Reading side-chain swaps in a minibinder for an aldehyde-activating protein

The target, an aldehyde-activating protein from Pseudomonadota: MDVKEGGCLCGAVRYRITGAPAAVVVCHCTHCQRASGSAYSINLLVGASHYVQTGETSCYTDSGDSGLPSYRHFCGKCGSPVRTEAMNLPEMMIVKAGTLDDPAGVMPQMEIYMEHAWGWHSPVATATQFAQAPVI

The starting binder, a 94-residue helical minibinder: SKKMSKEEEARLKSILQMLQDAAEKLRDDGGDDEELKKEIRRTLIRILFALMLYTGDPEVAMKVIKAIMRMIKNGDPGEITFDTVMKLLEKYSQ

Co-folded model of the target and the binder:
């Protein structure tokens, strides 16, 4: 059984993911840049039923291109972004790969919102790039 | 090879029907309804991620989505069915 574990910097929030992620996606959108404090976010897209968390996250209610809410969960104690729930994709949990205990083997397959990628960013060799969302 | 659960199948059938209905309405209205275009885009994204979850293969899922987008562009939204999608998944998984 493939199990991945992770959590926030301070350890107050922990999680387990069972099974392989449906996809690994780099997102360059400006909301991800601000929420992560980085040039992009690296996201593991998993079925929501395969994600189990202990510890309570704080939540920022955001919105995406869909107009439906995006709930950005972070540790209220240390600030680590942990996961996002996009309500246009309610069956998915979007886990921030930077919180994994062992990120070895994380291979991005898609890069979205490339139009906002910073000028020094080289495309990820294992990934397909999209200017905006993957449906053009 | 993973089998789709009854819940996954029913959800995918429902989402595909929503897409077919919206695409037919857009075609019948002359392609000029911006809200309908947005609904079609949202629905395509939902289908893409459902296929990614089912297959575990984003490349195959994207090939199926591109085929569906061609059906919409070509004015053939009646082809957007569960059976067609399953045949495409089988074809692109080889």
């Amino acid at each position: 059984m493939d199990v991945k574990e992770g959590g926030c910097l301070c350890g107050a929030v922990r999680y387990r993911i069972t099974g392989a992620p449906a996809a690994v996606v780099v997102c360059h959108c400006t909301h991800c840049q601000r929420a992560s404090g980085s040039a992009y976010s690296i996201n593991l897209l998993v079925g929501a039923s395969h994600y189990v968390q202990t510890g309570e996250t704080s939540c920022y209610t955001d919105s995406g291109d869909s107009g439906l809410p995006s709930y950005r969960h972070f540790c209220g104690k240390c600030g680590s972004p942990v996961r996002t729930e996009a309500m246009n994709l309610p069956e998915m949990m979007i886990v921030k790969a930077g919180t994994l205990d062992d990120p070895a083997g994380v291979m991005p397959q898609m890069e979205i919102y490339m139009e906002h990628a910073w000028g020094w960013h080289s495309p990820v060799a294992t990934a397909t790039q999209f200017a905006q969302a993957p449906v053009i | 090879s993973k089998k789709m659960s009854k819940e996954e199948e029913a959800r995918l059938k429902s989402i595909l029907q929503m897409l077919q209905d919206a695409a037919e309405k857009l075609r019948d209205d002359g392609g000029d309804d911006e809200e309908l275009k947005k609904e079609i885009r949202r629905t395509l994204i939902r289908i893409l991620f459902a296929l990614m979850l089912y297959t575990g293969d984003p490349e195959v899922a994207m090939k199926v989505i591109k085929a569906i987008m061609r059906m919409i562009k070509n004015g053939d939204p009646g082809e957007i069915t569960f059976d067609t999608v399953m045949k495409l998944l089988e074809k692109y998984s080889q």

The site combines target strand residues, including Ala22, Ala23, Leu45, Met92, Met110 and Phe130, with loops around Ser66, Asn88 to Glu91, and the chain's tail, Ala133 to Ile136. The binder meets it mainly through helices 2 and 3. Nothing here is measured experimentally: structures, outcomes and effects on binding are all computational predictions. Each round is compared with the parent, the best design up to that point.

Q: What does p.Arg46Lys do in the binder's helix 2?

A: The score is essentially unchanged, and the parent stays. Arginine only grazes target Asn88, Leu89 and Glu91, and lysine grazes the first two. Keeping the positive charge at so light a contact plausibly alters little.

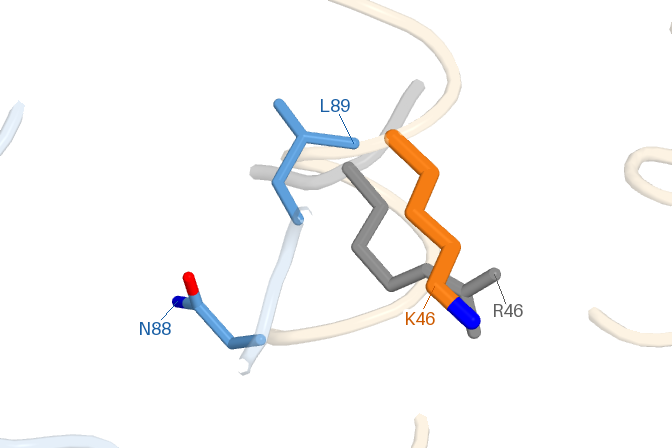
The p.Arg46Lys swap near target Asn88 and Leu89, with the old side chain gray, the new one orange and target residues blue. Dashes in these pictures mark polar contacts in a single prediction; the text follows the consensus of the predictions, so the two can differ.

Q: How does p.Arg42Met, also in helix 2, fare?

A: It is inferior by the score and is dropped. Arginine rests against target Ser66, whereas the methionine variant cannot be placed reliably on the target, so its contacts offer no explanation.

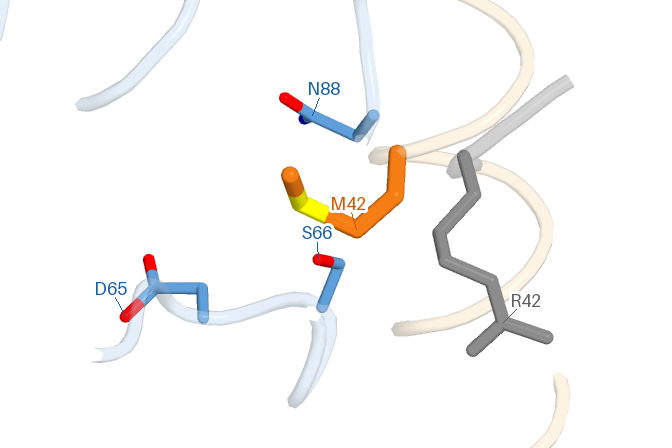
The p.Arg42Met swap with target Asp65, Ser66 and Asn88.

Q: What follows from pairing p.Arg41Gln and p.Arg42Phe in helix 2?

A: The pair ties with the parent, which is retained. Binder position 41 trades a glancing touch on target Val135 for packing on Ile136, and the phenylalanine adds target Asp65 to the Ser66 contact. More contact need not mean a better design.

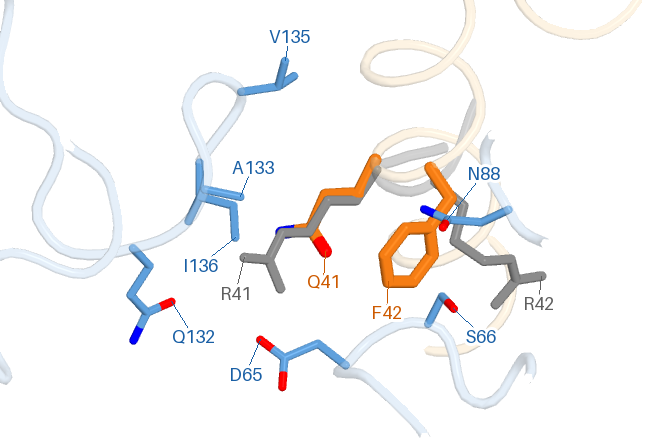
The p.Arg41Gln and p.Arg42Phe swaps with target Asp65, Ser66, Asn88, Val135 and Ile136.

Q: What about reversing the charge with p.Arg42Asp?

A: By the score it is about level, so the parent stands. The short aspartate hardly reaches target Ser66, where arginine packs. A positive charge therefore seems unnecessary here.

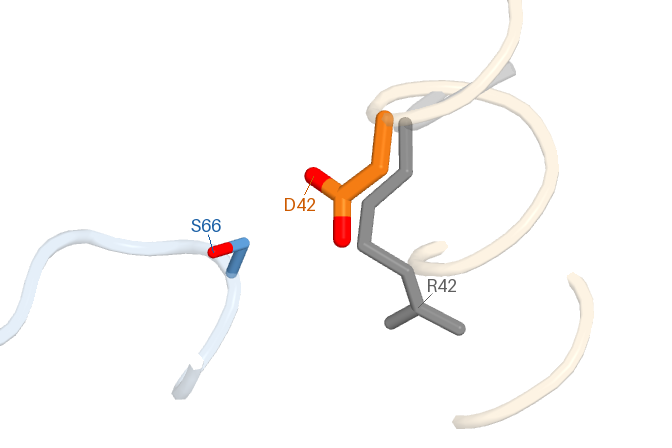
The p.Arg42Asp swap beside target Ser66.

Q: How does p.Met69Glu in helix 3 compare?

A: This design is superior by the score and becomes the parent. Methionine packs on target Ile136; glutamate keeps that contact, adds Val135 and hydrogen-bonds to the Ile136 backbone. Binder Arg41 also bonds to that backbone, and binder Leu44 gains packing on Ile136. A long side chain with a polar tip appears to help secure the target's tail.

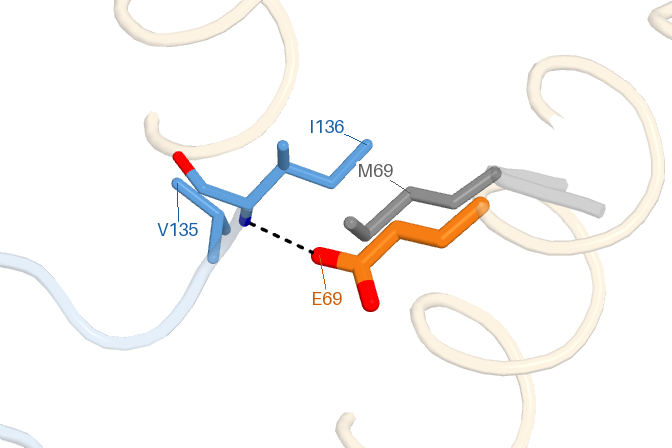
The p.Met69Glu swap with target Val135 and Ile136.

Q: What happens with p.Leu44Arg and p.Phe49Leu together in helix 2?

A: The result is far inferior by the score and is discarded. In the parent, binder Leu44 lies against target Val135 and Ile136, and binder Phe49 against target Leu45, Leu89 and Met92. The variant has no dependable pose. Putting charge into one hydrophobic contact or shrinking the other could be responsible, but the pair cannot be separated.

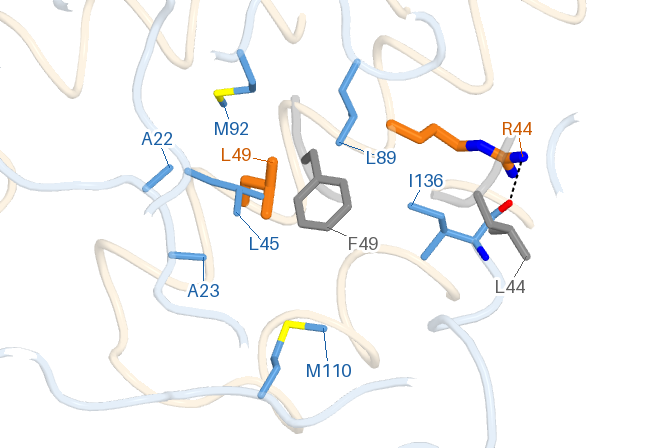
The p.Leu44Arg and p.Phe49Leu swaps with target Leu45, Leu89, Met92, Met110 and Ile136.

Q: Where does p.Glu69Asp in helix 3 leave the design?

A: Inferior by the score, so glutamate stays. Aspartate has the same charge but is one carbon shorter, and it holds no lasting target contact. Binder Arg41 and Leu44 lose their links to target Ile136, and binder Phe49 loses target Leu89. Reach evidently matters.

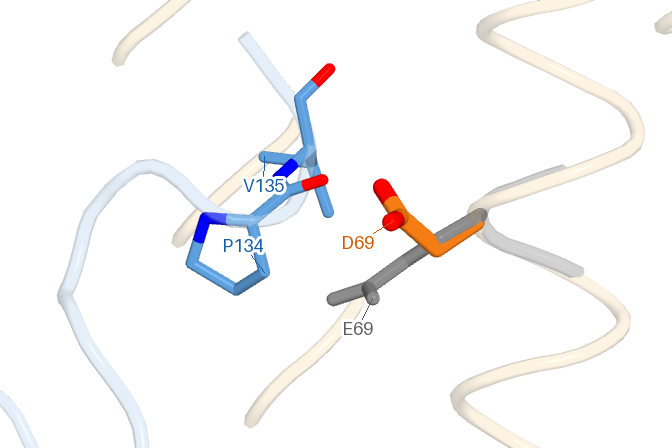
The p.Glu69Asp swap near target Pro134 and Val135, with the old binder overlaid on the new pose.

Q: And p.Glu69Trp at the same position?

A: The score marks it inferior, and it is set aside. Tryptophan still packs on target Ile136 but lacks glutamate's backbone hydrogen bond and Val135 contact, while binder Leu44 loses Ile136. Bulk apparently cannot replace a well-placed carboxylate.

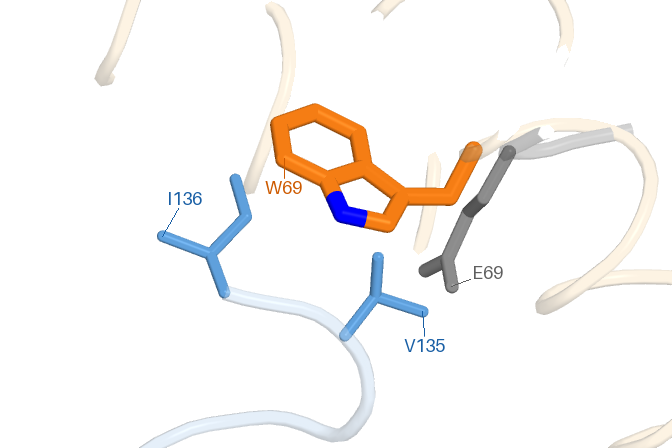
The p.Glu69Trp swap with target Val135 and Ile136.

Q: What comes of combining p.Met62Phe and p.Glu69Asp in helix 3?

A: The combination is far inferior by the score and is not kept. Phenylalanine adds target Pro134 to methionine's contacts with Met110 and Phe130, and aspartate touches target Ile136 without the hydrogen bond. Binder Ile65 gains Ile136, but binder Arg41 loses its backbone bond, Leu44 its packing on target Val135, and Arg11 its salt bridge to target Glu91. Since aspartate alone costs less, the rigid ring probably adds to the penalty.

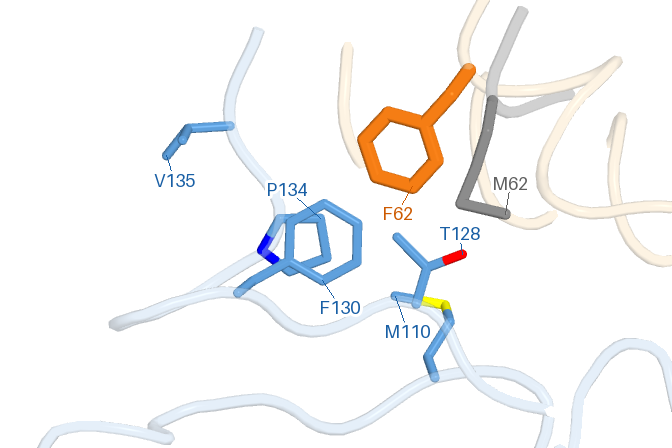
The p.Met62Phe swap with target Met110, Thr128, Phe130 and Pro134.

Q: How do p.Arg46Lys and p.Phe49Met fare together in helix 2?

A: They are far inferior by the score, leaving the parent in place. There, binder Arg46 packs on target Asn88 and binder Phe49 on target Leu45, Leu89 and Met92; the variant's placement is uncertain. Lysine alone is neutral on the starting design, so suspicion falls on losing the aromatic ring, though that swap is not tested alone.

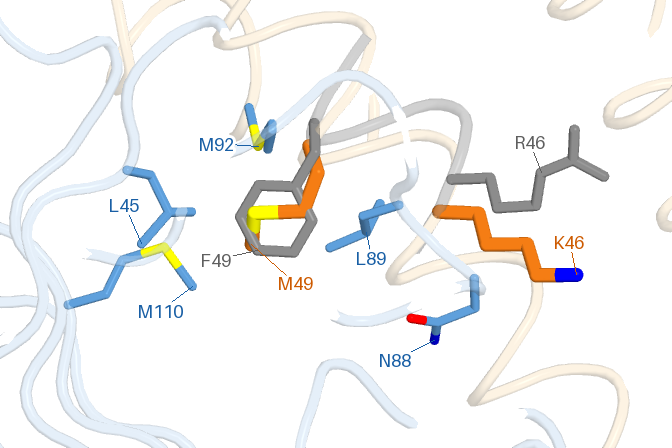
The p.Arg46Lys and p.Phe49Met swaps with target Leu45, Asn88, Leu89, Met92 and Met110.

Q: What is the effect of p.Pro58Phe with p.Lys66Arg in helix 3?

A: Superior by the score, the pair is carried forward. Proline touches target Ala23 and Gln109, while phenylalanine packs on Met110, Thr128 and Phe130, a largely nonpolar surface suited to a ring. At binder position 66, a lysine with no persistent contact gives way to an arginine bonded to the target Pro134 backbone. Binder Arg42 gains a bond to the target Ser66 backbone and binder Arg46 packs on target Leu89 and Pro90, although binder Phe49 loses target Met92 and binder Glu69 loses target Val135. Neither swap can be credited alone.

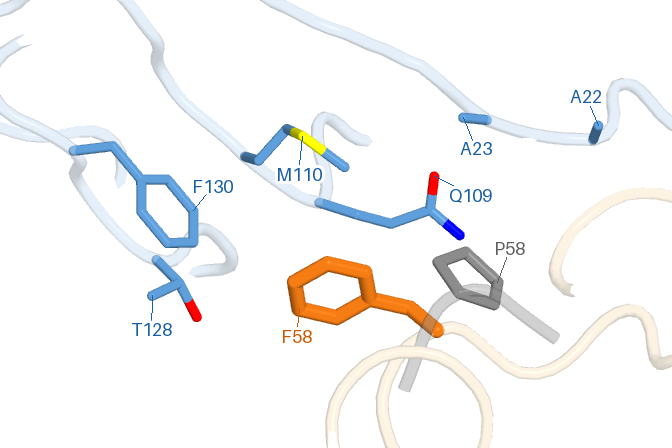
The p.Pro58Phe swap with target Ala23, Gln109, Met110, Thr128 and Phe130.

Q: How does p.Arg46Asn in helix 2 turn out?

A: It proves inferior by the score, and arginine remains. In this parent, arginine packs on target Leu89 and Pro90 and forms a salt bridge with Glu91. Asparagine instead hydrogen-bonds to target Asn88, and the binder shifts. New contacts appear elsewhere, but binder Arg41 and Arg42 lose their bonds to the target backbone. Length and positive charge, which the tolerated lysine shares, seem useful here.

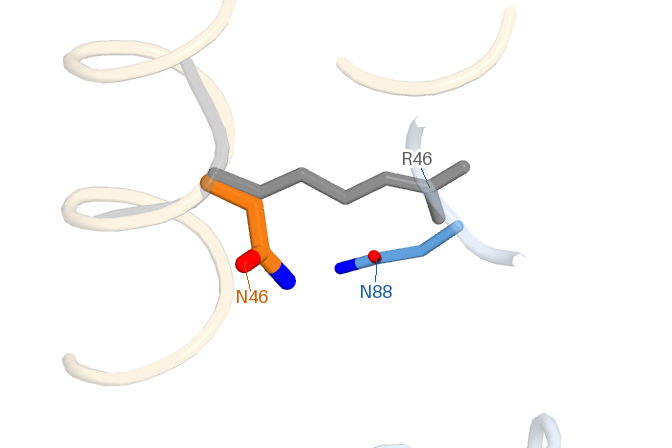
The p.Arg46Asn swap beside target Asn88, with the old binder overlaid on the new pose.

Q: What does p.Arg42Ile do in helix 2?

A: The score rates it superior, making it the parent. Isoleucine keeps arginine's packing on target Ser66 and Asn88 but gives up the Ser66 backbone bond. Binder Lys38 now reaches target Ser66, while binder Arg11 loses its salt bridge to target Glu91. A compact, branched shape may fit well. Hydrophobicity alone is a poor explanation, given methionine's result on the starting design.

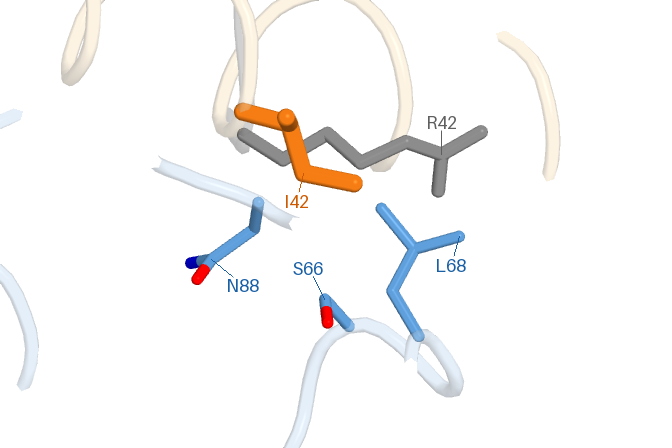
The p.Arg42Ile swap with target Ser66, Leu68 and Asn88.

Q: How does p.Leu53Glu in helix 2 compare?

A: Glutamate is superior by the score and is carried forward. Both side chains pack on target Ala22 and Met92, so the contacts do not explain the gain. Glutamate's carbon stem may preserve the packing while its charged tip faces water.

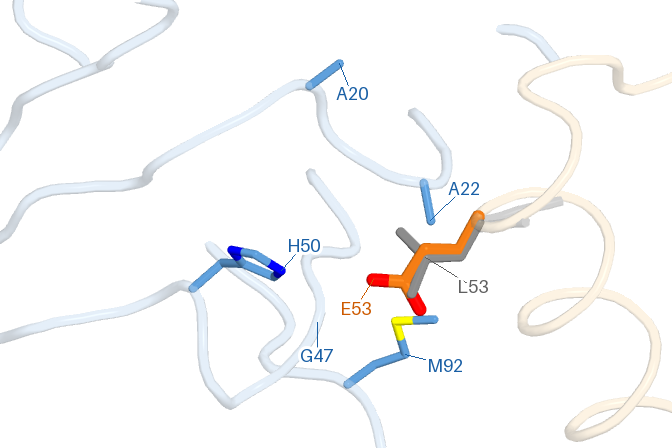
The p.Leu53Glu swap with target Ala22, Gly47, His50 and Met92.

Q: What follows from p.Phe58Gly and p.Met62Ile in helix 3?

A: This variant is far inferior by the score and is dropped. The parent's Phe58 covers target Met110, Thr128 and Phe130, and its Met62 also meets target Phe130. No trustworthy pose emerges after the swaps. Glycine removes the ring and isoleucine shortens the reach; either could undermine this patch.

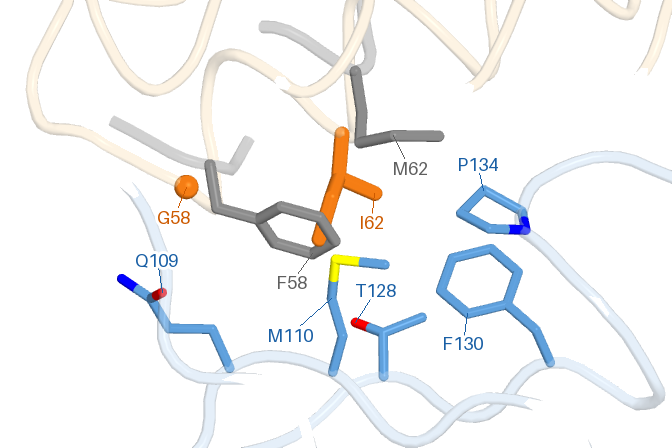
The p.Phe58Gly and p.Met62Ile swaps with target Met110, Thr128, Phe130 and Pro134.

Q: What about p.Asp57Ser in a binder loop, with p.Met86Lys in helix 4?

A: The score barely moves, and the parent is kept. Neither position has a stable target contact before or after, which likely explains the indifference.

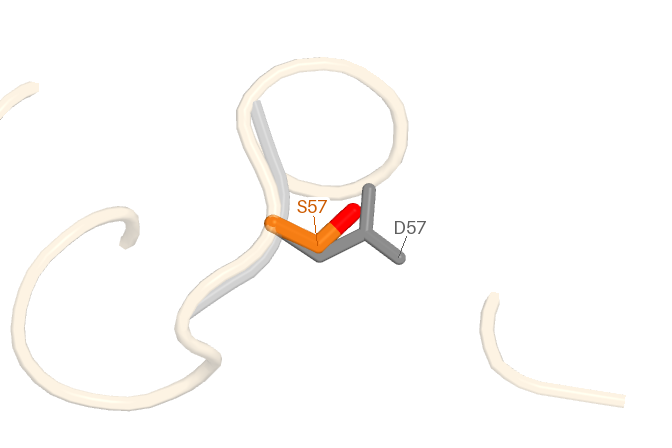
The p.Asp57Ser swap, with no target residue near enough to draw.

Q: And p.Asp33Ser in a binder loop, with p.Glu35Lys in helix 2?

A: The two designs are comparable by the score, so the parent stays. Old and new side chains alike make no sustained target contact, and the shift toward positive charge brings no evident benefit.

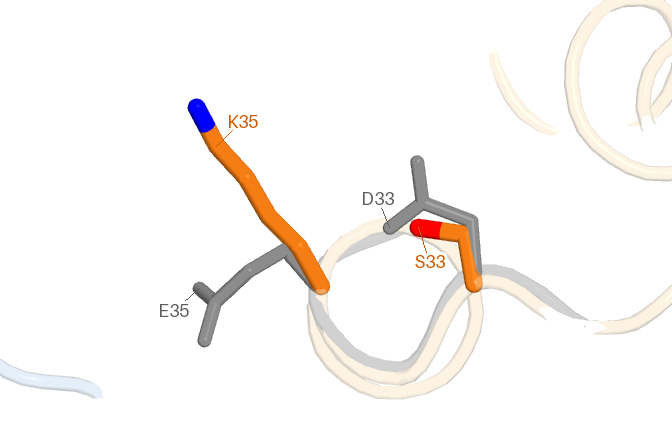
The p.Asp33Ser and p.Glu35Lys swaps, with no target residue near enough to draw.

The best design overall carries p.Arg42Ile, p.Leu53Glu, p.Pro58Phe, p.Lys66Arg and p.Met69Glu. It is far superior to the start by the score, and its interface is predicted with confidence.

Its sequence: SKKMSKEEEARLKSILQMLQDAAEKLRDDGGDDEELKKEIRITLIRILFALMEYTGDFEVAMKVIRAIERMIKNGDPGEITFDTVMKLLEKYSQ

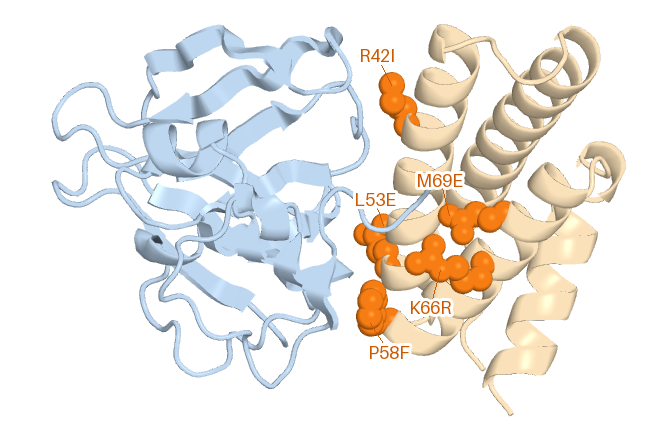
The final complex, with the target pale blue, the binder pale orange and side chains that differ from the start as orange spheres.

The predictions favor a hydrophobic center on the binder. Its Phe49 contacts target Ala23, Val25, Leu45, Leu89 and Met110, with binder Met52 alongside, while binder Phe58 and Met62 cover target Phe130. Binder Leu44, Ile45 and Leu48 line the target's tail, whose backbone takes hydrogen bonds from the long polar side chains of binder Arg41, Arg66 and Glu69. Elsewhere on the binder, they favor isoleucine at 42, a long positive side chain at 46 near target Glu91, and glutamate at 53.

They disfavor methionine at binder position 42, asparagine at 46, and aspartate or tryptophan at 69. Replacing binder Leu44, Phe49, Phe58 or Met62 also looks risky, although that evidence comes only from paired swaps. The swaps tried away from the interface make little predicted difference.